# Mutating a nanobody against a UPF0235 protein

The surface this nanobody covers spans two helices, their adjoining loops and a nearby strand, offering both greasy side chains and exposed backbone. It belongs to the UPF0235 protein KBB85_02635 from the Patescibacteria group.

Target sequence: MYHLSVVVVPNASKTEIVGWQEGALKIRLAAPPVDGKANEELCHFLAKTLGIAPSLVEIEKGMAGKKKRVSLPMSEEDVKNGLGV

Starting nanobody: QVQLQESGGGLVQTGGSLRLSCKASGRTLDIFFRAWSRQAPGKQREFVASIFSSSGKTYYSGSVKGRFTVSRDNAKETVYLQMNDLKPEDSAVYYCAARRKLSGLISSGPPYYWGRGTQVTVSS

Structure prediction before any mutation:
């Protein structure tokens, strides 16, 4: 199980990885910042990019709004290679 | 630049088995993972299973885990989906897919390559 720290930027025109920012991966999301829509887009993007079922992408609760911790059933190496980081 | 060809679909009774194949041709050295997805009429395409080129690790959707097995034969550039204990809800067009390795930071994600699909019909 690998835990990925993410900083999300909602309301983007397209979902894309920006790069690392202070130990977290910055990702723009083509979704509004409301009621799980941003989280849904993040899960779908990561699942599609990494080649796993969306249900295997878990966003941990208790994080500050834009900061997310994502749990993935993959090694750090596979995640970083899959995301190109 | 990658072409994918599925085969092995057909009609099978509930509880039966089927083996799908997906042969890749073209520029295959840059493939990061191969995957199977499926789409039933009126539904969105959904992930089924994947296998990673480097590690050989496999991943499954919850609905097929324990019943389906993805495997590969690198010499034939072929990925298989062994489907056991089939249920009517498994009826769909099954597509194989391949995703290329990334060469640096991405802005919109790498290209996916898709096959034409093969129909699987599970009768009750």
């Amino acid at each position: 199980m690998y835990h990925l720290s993410v900083v999300v930027v909602p309301n983007a025109s397209k979902t894309e990885i920006v790069g690392w920012q202070e130990g977290a991966l910055k990702i723009r999301l083509a979704a509004p910042p409301v009621d799980g829509k941003a989280n849904e887009e993040l899960c779908h993007f990561l699942a599609k990019t990494l080649g796993i079922a969306p249900s295997l992408v878990e966003i941990e609760k208790g994080m500050a709004g834009k900061k997310k911790r994502v749990s993935l059933p993959m090694s750090e190496e596979d995640v970083k290679n899959g995301l190109g980081v | 630049q990658v072409q994918l060809q599925e085969s092995g679909g057909g009609l099978v009774q509930t509880g039966g088995s089927l083996r799908l194949s997906c042969k890749a041709s073209g520029r295959t050295l840059d493939i990061f993972f191969r995957a199977w997805s499926r789409q039933a009429p009126g539904k969105q395409r959904e992930f089924v299973a994947s296998i990673f080129s480097s590690s050989g690790k496999t991943y499954y959707s919850g609905s097929v885990k324990g019943r389906f097995t993805v495997s590969r034969d690198n010499a034939k550039e072929t990925v298989y989906l062994q489907m056991n204990d089939l249920k009517p809800e498994d009826s769909a067009v099954y597509y194989c897919a391949a995703r290329r390795k990334l060469s640096g930071l991405i802005s919109s994600g790498p290209p996916y390559y898709w096959g034409r699909g093969t129909q699987v019909t599970v009768s009750s």

Every structure and every effect on binding described here comes from computation, not experiment. Residues are numbered sequentially along each chain, without an antibody numbering scheme. All mutations are in the binder, and each mutant is made from and compared with the reference, the best design so far.

## 1. Y112R

Y112 in CDR3 lies against target K48 and hydrogen-bonds to its backbone. Before Y112R goes on the order sheet, does it hurt binding?

Prediction: Yes, binding suffers. No reliable pose emerges. A ring can rest along the hydrocarbon stem of a lysine, whereas arginine probably fits less well and brings like charges together.

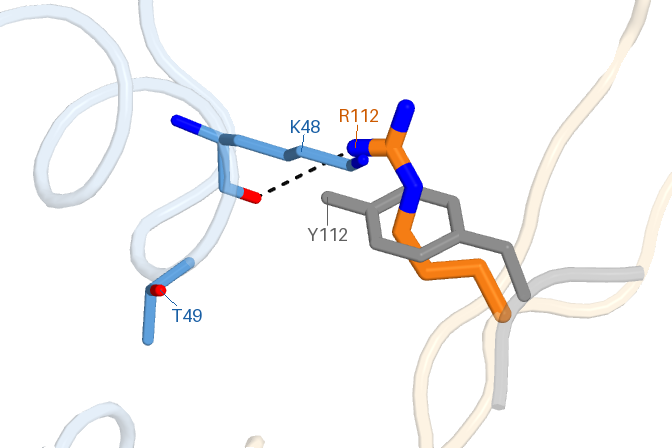
Y112R beside target K48 and T49, with the old side chain gray, the new one orange and target residues blue. Dashes in these pictures mark polar contacts in a single prediction; the text follows the consensus of the predictions, so the two can differ.

## 2. Y59N

Y59 in CDR2 packs against target I52 and M74. How does Y59N affect recognition of the target?

Prediction: Recognition suffers badly. The model cannot place the binder with confidence. Asparagine is likely too short and polar to cover these hydrophobic side chains.

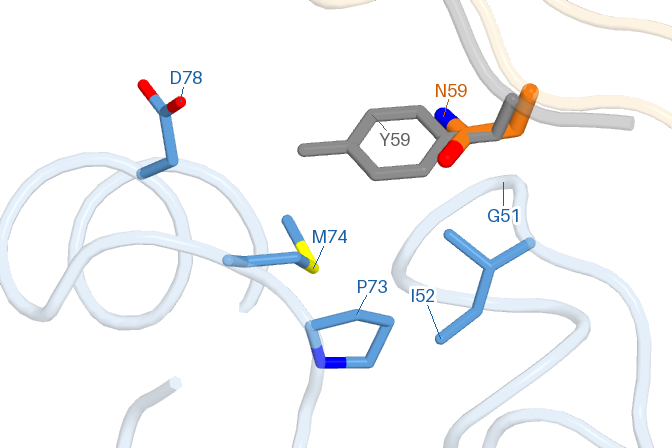
Y59N with target G51, I52, P73, M74 and D78.

## 3. S50T

S50 in CDR2 hydrogen-bonds to the backbone of target G51. Does S50T leave binding intact?

Prediction: No, it impairs binding, and the pose becomes uncertain. Threonine keeps a hydroxyl, so its extra methyl may crowd a close approach to the target backbone.

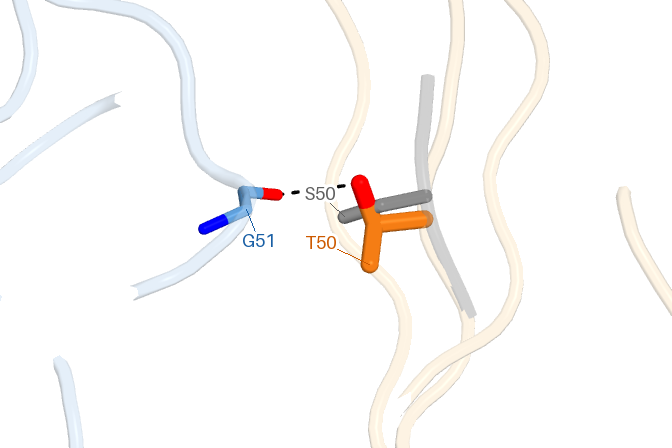
S50T next to target G51.

## 4. F33L + Y112Q

F33 in CDR1 rests on target L50 and G51, while Y112 holds target K48. True or false: F33L + Y112Q makes a weaker binder.

Prediction: True, it becomes much weaker, with no dependable pose. Losing both aromatic rings plausibly costs packing, but the loss cannot be assigned to either mutation.

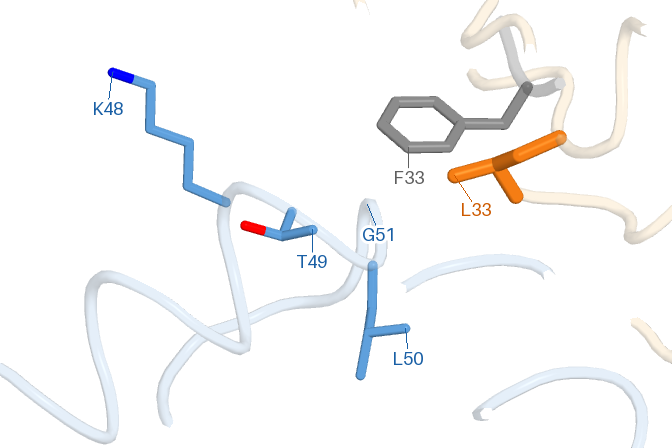
F33L with target K48, T49, L50 and G51.

## 5. S50D + L102P

S50 bonds to the backbone of target G51, and L102 in CDR3 touches target L83 and G84. Determine whether S50D + L102P retains, exceeds or falls short of the reference's binding.

Prediction: It falls far short. No convincing complex forms in the model. Aspartate may bury a charge against the backbone, and proline may distort CDR3; either or both could be responsible.

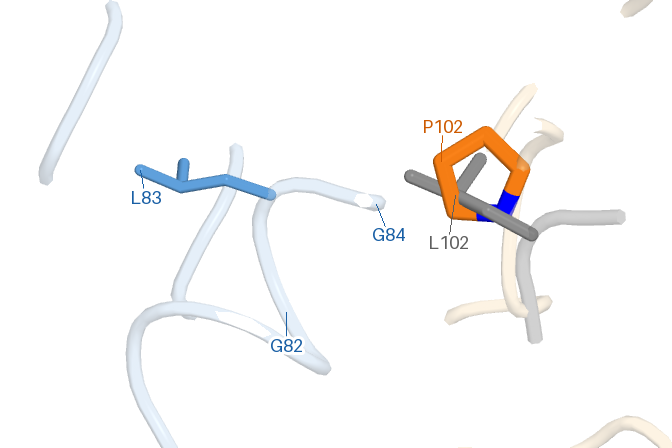
L102P near target G82, L83 and G84.

## 6. S55N + L105P

S55 in CDR2 only grazes target D78, and L105 in CDR3 brushes target V18, G84 and V85. Does S55N + L105P disrupt association?

Prediction: No, association is strongly promoted, and this mutant becomes the reference. N55 hydrogen-bonds to target D78, and P105 packs against target I17. The longer amide may reach the carboxylate more easily, and proline may steady the loop, though this pair alone cannot divide the credit.

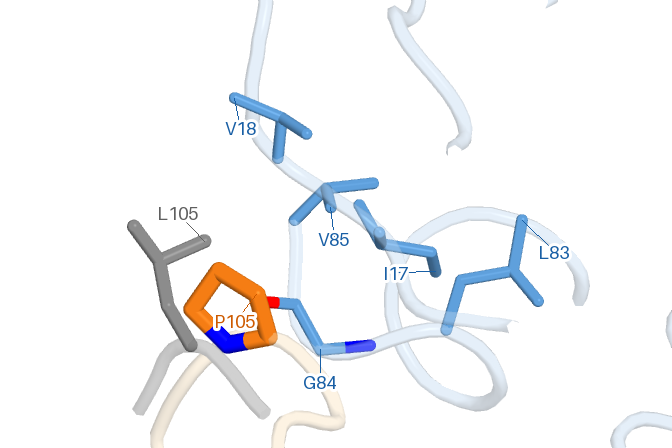
L105P with target I17, V18, L83, G84 and V85.

## 7. S108G

S108 in CDR3 makes only glancing contact with target K14. Would ordering S108G mean giving up some binding?

Prediction: No, it helps, and S108G joins the reference. G108 forms a backbone-to-backbone hydrogen bond with target T15, and binder F33 gains contact with target T49. Glycine's flexibility probably lets the two main chains line up.

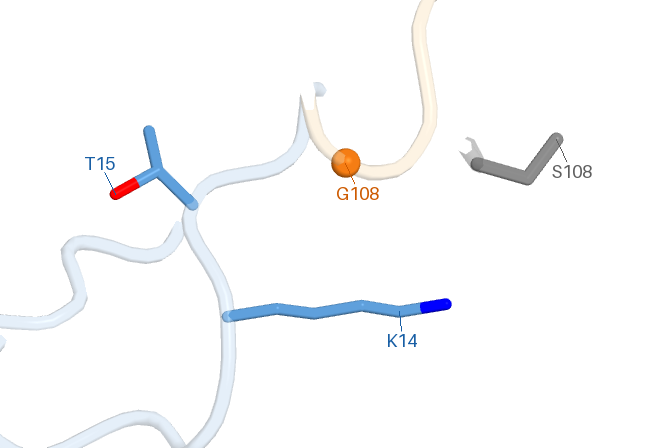
S108G beside target K14 and T15.

## 8. Y112A

Y112 still packs against target K48 and bonds to its backbone. What does Y112A do to recognition?

Prediction: Recognition suffers greatly. A112 makes no lasting contact with the target. Binder R99 gains packing on target T49, while binder F33 loses it. Since alanine adds no charge, the loss of tyrosine's ring and hydrogen bond may explain the arginine result too.

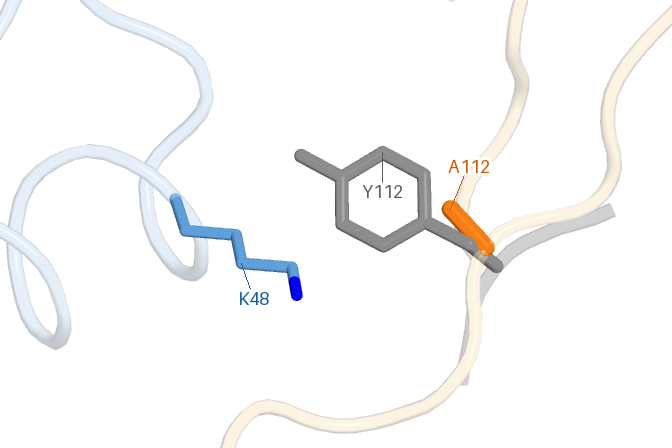
Y112A next to target K48.

## 9. P105L

P105 sits against target I17. Does P105L, which restores the starting residue, leave binding intact?

Prediction: No, binding is impaired. Leucine merely skims target I17, V18, G19, G84 and V85. Binder K57 gains a salt bridge to target D78, but binder Y59 loses a hydrogen bond to the backbone of target P73, and binder P110 leaves target K48. This reversal shows that proline contributes in its own right, perhaps by shaping CDR3.

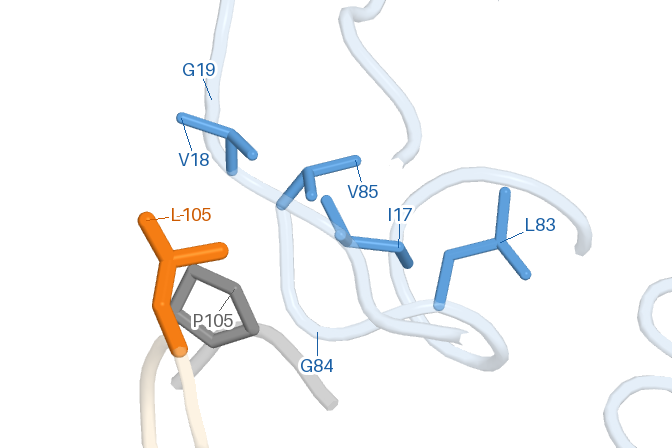
P105L with target I17, V18, G19, L83, G84 and V85.

## 10. S50P

S50 retains its hydrogen bond to the backbone of target G51. True or false: S50P weakens binding.

Prediction: True, binding weakens. P50 packs on target G51 and I52 but cannot donate the bond. Binder F52 and Y59 pick up target D78, while binder F33, F47 and Y59 lose packing on target T49, A53 and I52, respectively. Proline seems to shift how the binder sits.

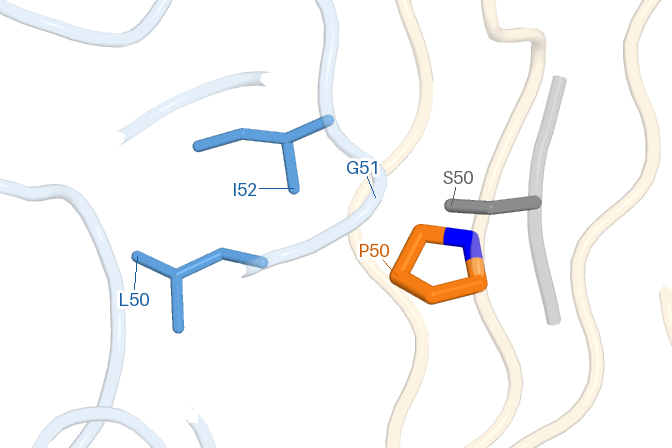
S50P with target L50, G51 and I52.

## 11. F33W

F33 now covers target T49, L50 and G51. Does F33W retain, exceed or fall short of the reference's binding?

Prediction: It falls far short. W33 keeps target L50 and G51 and hydrogen-bonds to the backbone of target T49. However, binder L102 loses target L83 and G84, and binder P110 loses target K48, although binder I106 picks up target L83. The larger ring may displace CDR3, costing more than the new bond returns.

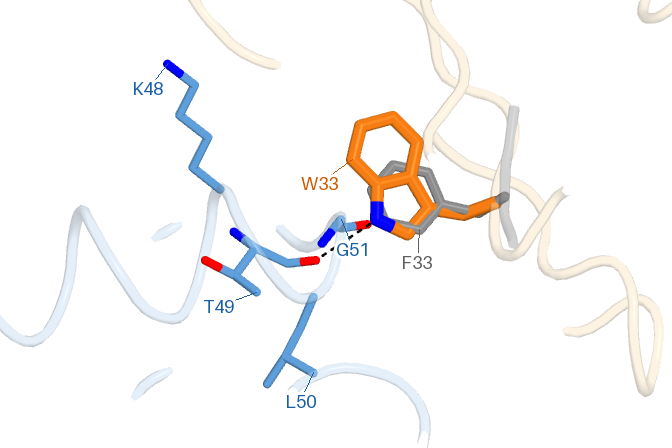
F33W with target K48, T49, L50 and G51.

## 12. S50I

The hydroxyl of S50 is partnered with the backbone of target G51. Does S50I disrupt association?

Prediction: Yes, severely, and no trustworthy pose remains. Isoleucine is branched like threonine, bulkier, and lacks a hydroxyl. The mutations here together suggest a tight site suited to a small hydrogen-bonding side chain.

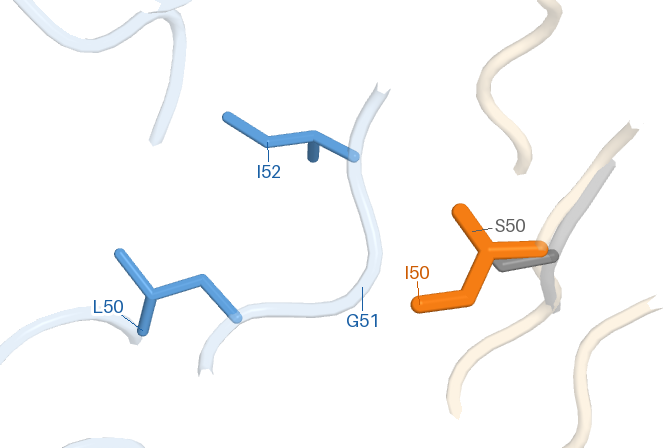
S50I, laid onto the earlier design's pose, with target L50, G51 and I52.

## 13. L102Y + I106L

L102 touches target L83 and G84. I106, also in CDR3, packs against target F45 and T49 and pairs its backbone with that of target I17. Before L102Y + I106L is ordered, does it hurt binding?

Prediction: Yes, binding suffers. Y102 keeps the same partners, but L106 only packs on target I17. Binder P105 and P110 lose target I17 and K48, respectively, while binder K57 gains a salt bridge to target D78. CDR3 appears to sit less snugly, though neither mutation is tested alone.

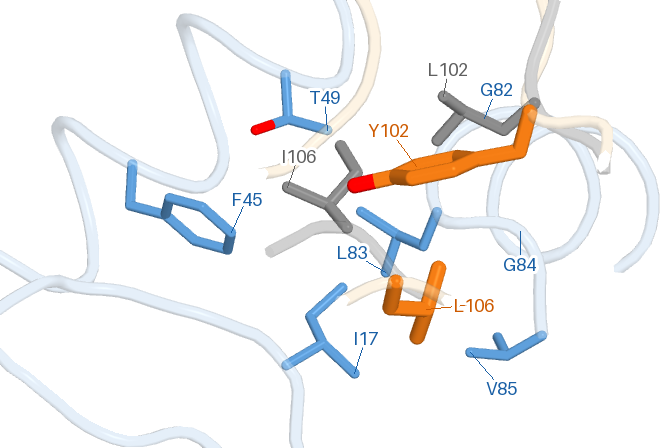
I106L and L102Y with target I17, F45, T49, G82, L83, G84 and V85.

## 14. R99F

R99 in CDR3 hydrogen-bonds to the backbones of target T49 and G82. How well does the R99F mutant recognise the target?

Prediction: Far less well, and its placement is uncertain. Arginine suits the free carbonyls found near helix ends, and phenylalanine has no side-chain donor to offer them.

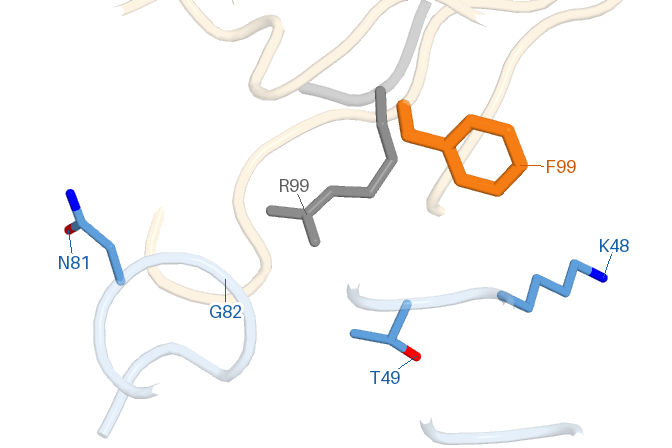
R99F with target K48, T49, N81 and G82.

## 15. F52I

F52 in CDR2 leans on target M74. Does F52I leave binding intact?

Prediction: Yes, and it improves it, so F52I enters the reference. Binder I52 only lightly touches target L50, M74 and D78, while binder F33 loses target T49 and binder P110 loses target K48. These contacts do not explain the gain.

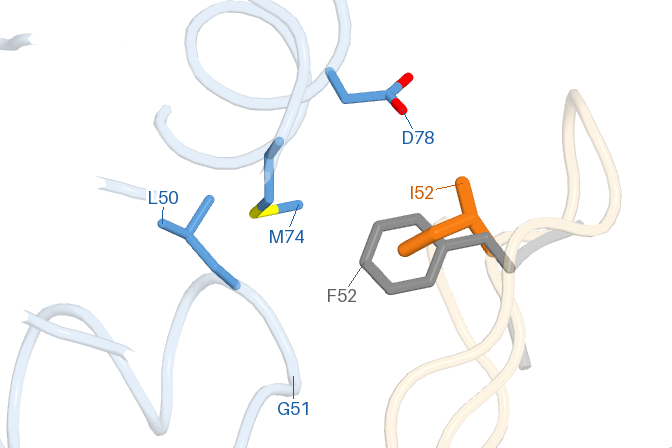
F52I with target L50, G51, M74 and D78.

## 16. R99Y

R99 bonds to the backbones of target T49 and G82 and also packs on the former. True or false: R99Y makes a weaker binder.

Prediction: True, it becomes much weaker. Y99 keeps the packing but loses the hydrogen bonds. Binder Y59 also loses target P73, and binder S107 loses its bond to target K14. As with phenylalanine, a ring apparently cannot replace arginine's bridge between the helices, even with a hydroxyl attached.

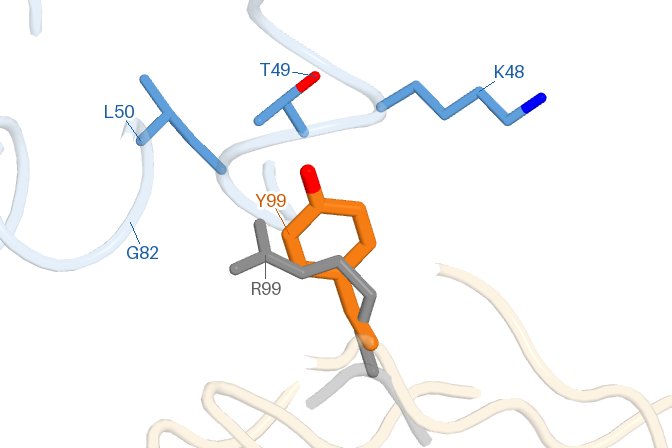
R99Y with target K48, T49, L50 and G82.

## 17. F33R

F33 lies on target L50 and G51. Determine whether F33R retains, exceeds or falls short of the reference's binding.

Prediction: It falls far short, with no well-defined pose. A flexible, charged side chain probably suits this nonpolar spot poorly. Given the tryptophan result, both size and chemistry seem to matter.

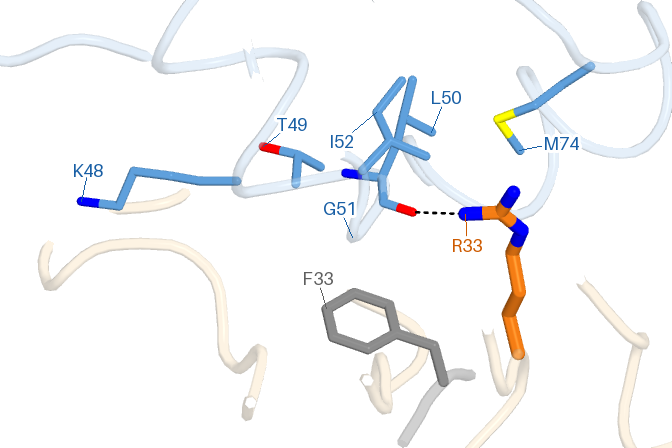
F33R with target K48, T49, L50, G51, I52 and M74.

## The resulting design

The best design carries F52I + S55N + L105P + S108G. It is predicted to bind far better than the start, with a confidently modelled interface.

Final nanobody: QVQLQESGGGLVQTGGSLRLSCKASGRTLDIFFRAWSRQAPGKQREFVASIISSNGKTYYSGSVKGRFTVSRDNAKETVYLQMNDLKPEDSAVYYCAARRKLSGPISGGPPYYWGRGTQVTVSS

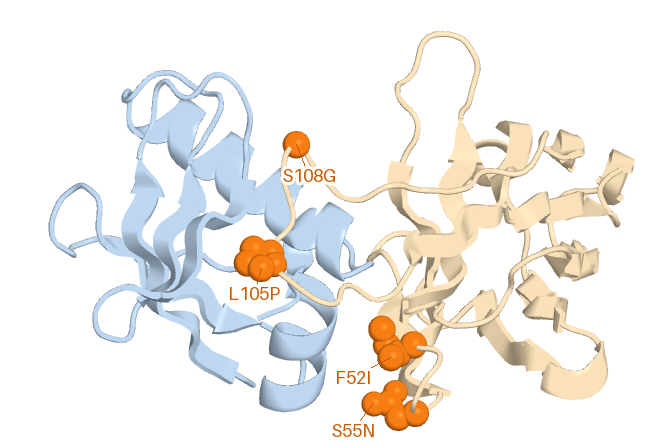
The final complex, with the target pale blue, the binder pale orange and the side chains that differ from the start as orange spheres.

## What this target wants from a binder

The predictions favor preserving the grip around target K48 to I52. That means tyrosine at binder 112 against target K48, phenylalanine at 33 over target L50 and G51, a small serine at 50 bonding to target G51, and tyrosine at 59 covering target I52, P73 and M74. Arginine at binder 99 links the backbones of target T49 and G82. Binder F32 and framework F47 add packing but are not tested by mutation.

Around that core, the predictions favor a CDR3 that fits along target K14 to I17, with proline at 105 and glycine at 108 flanking the hydrogen-bonding S107. In CDR2 they prefer isoleucine to phenylalanine at 52, for unclear reasons. Asparagine at 55 reaches target D78, though its separate benefit is unknown.

They argue against larger or branched residues, or proline, at binder 50, tryptophan or arginine at 33, aromatics at 99, and removing the rings at 59 or 112. A new hydrogen bond or salt bridge is no assurance of better predicted binding when contacts elsewhere are lost.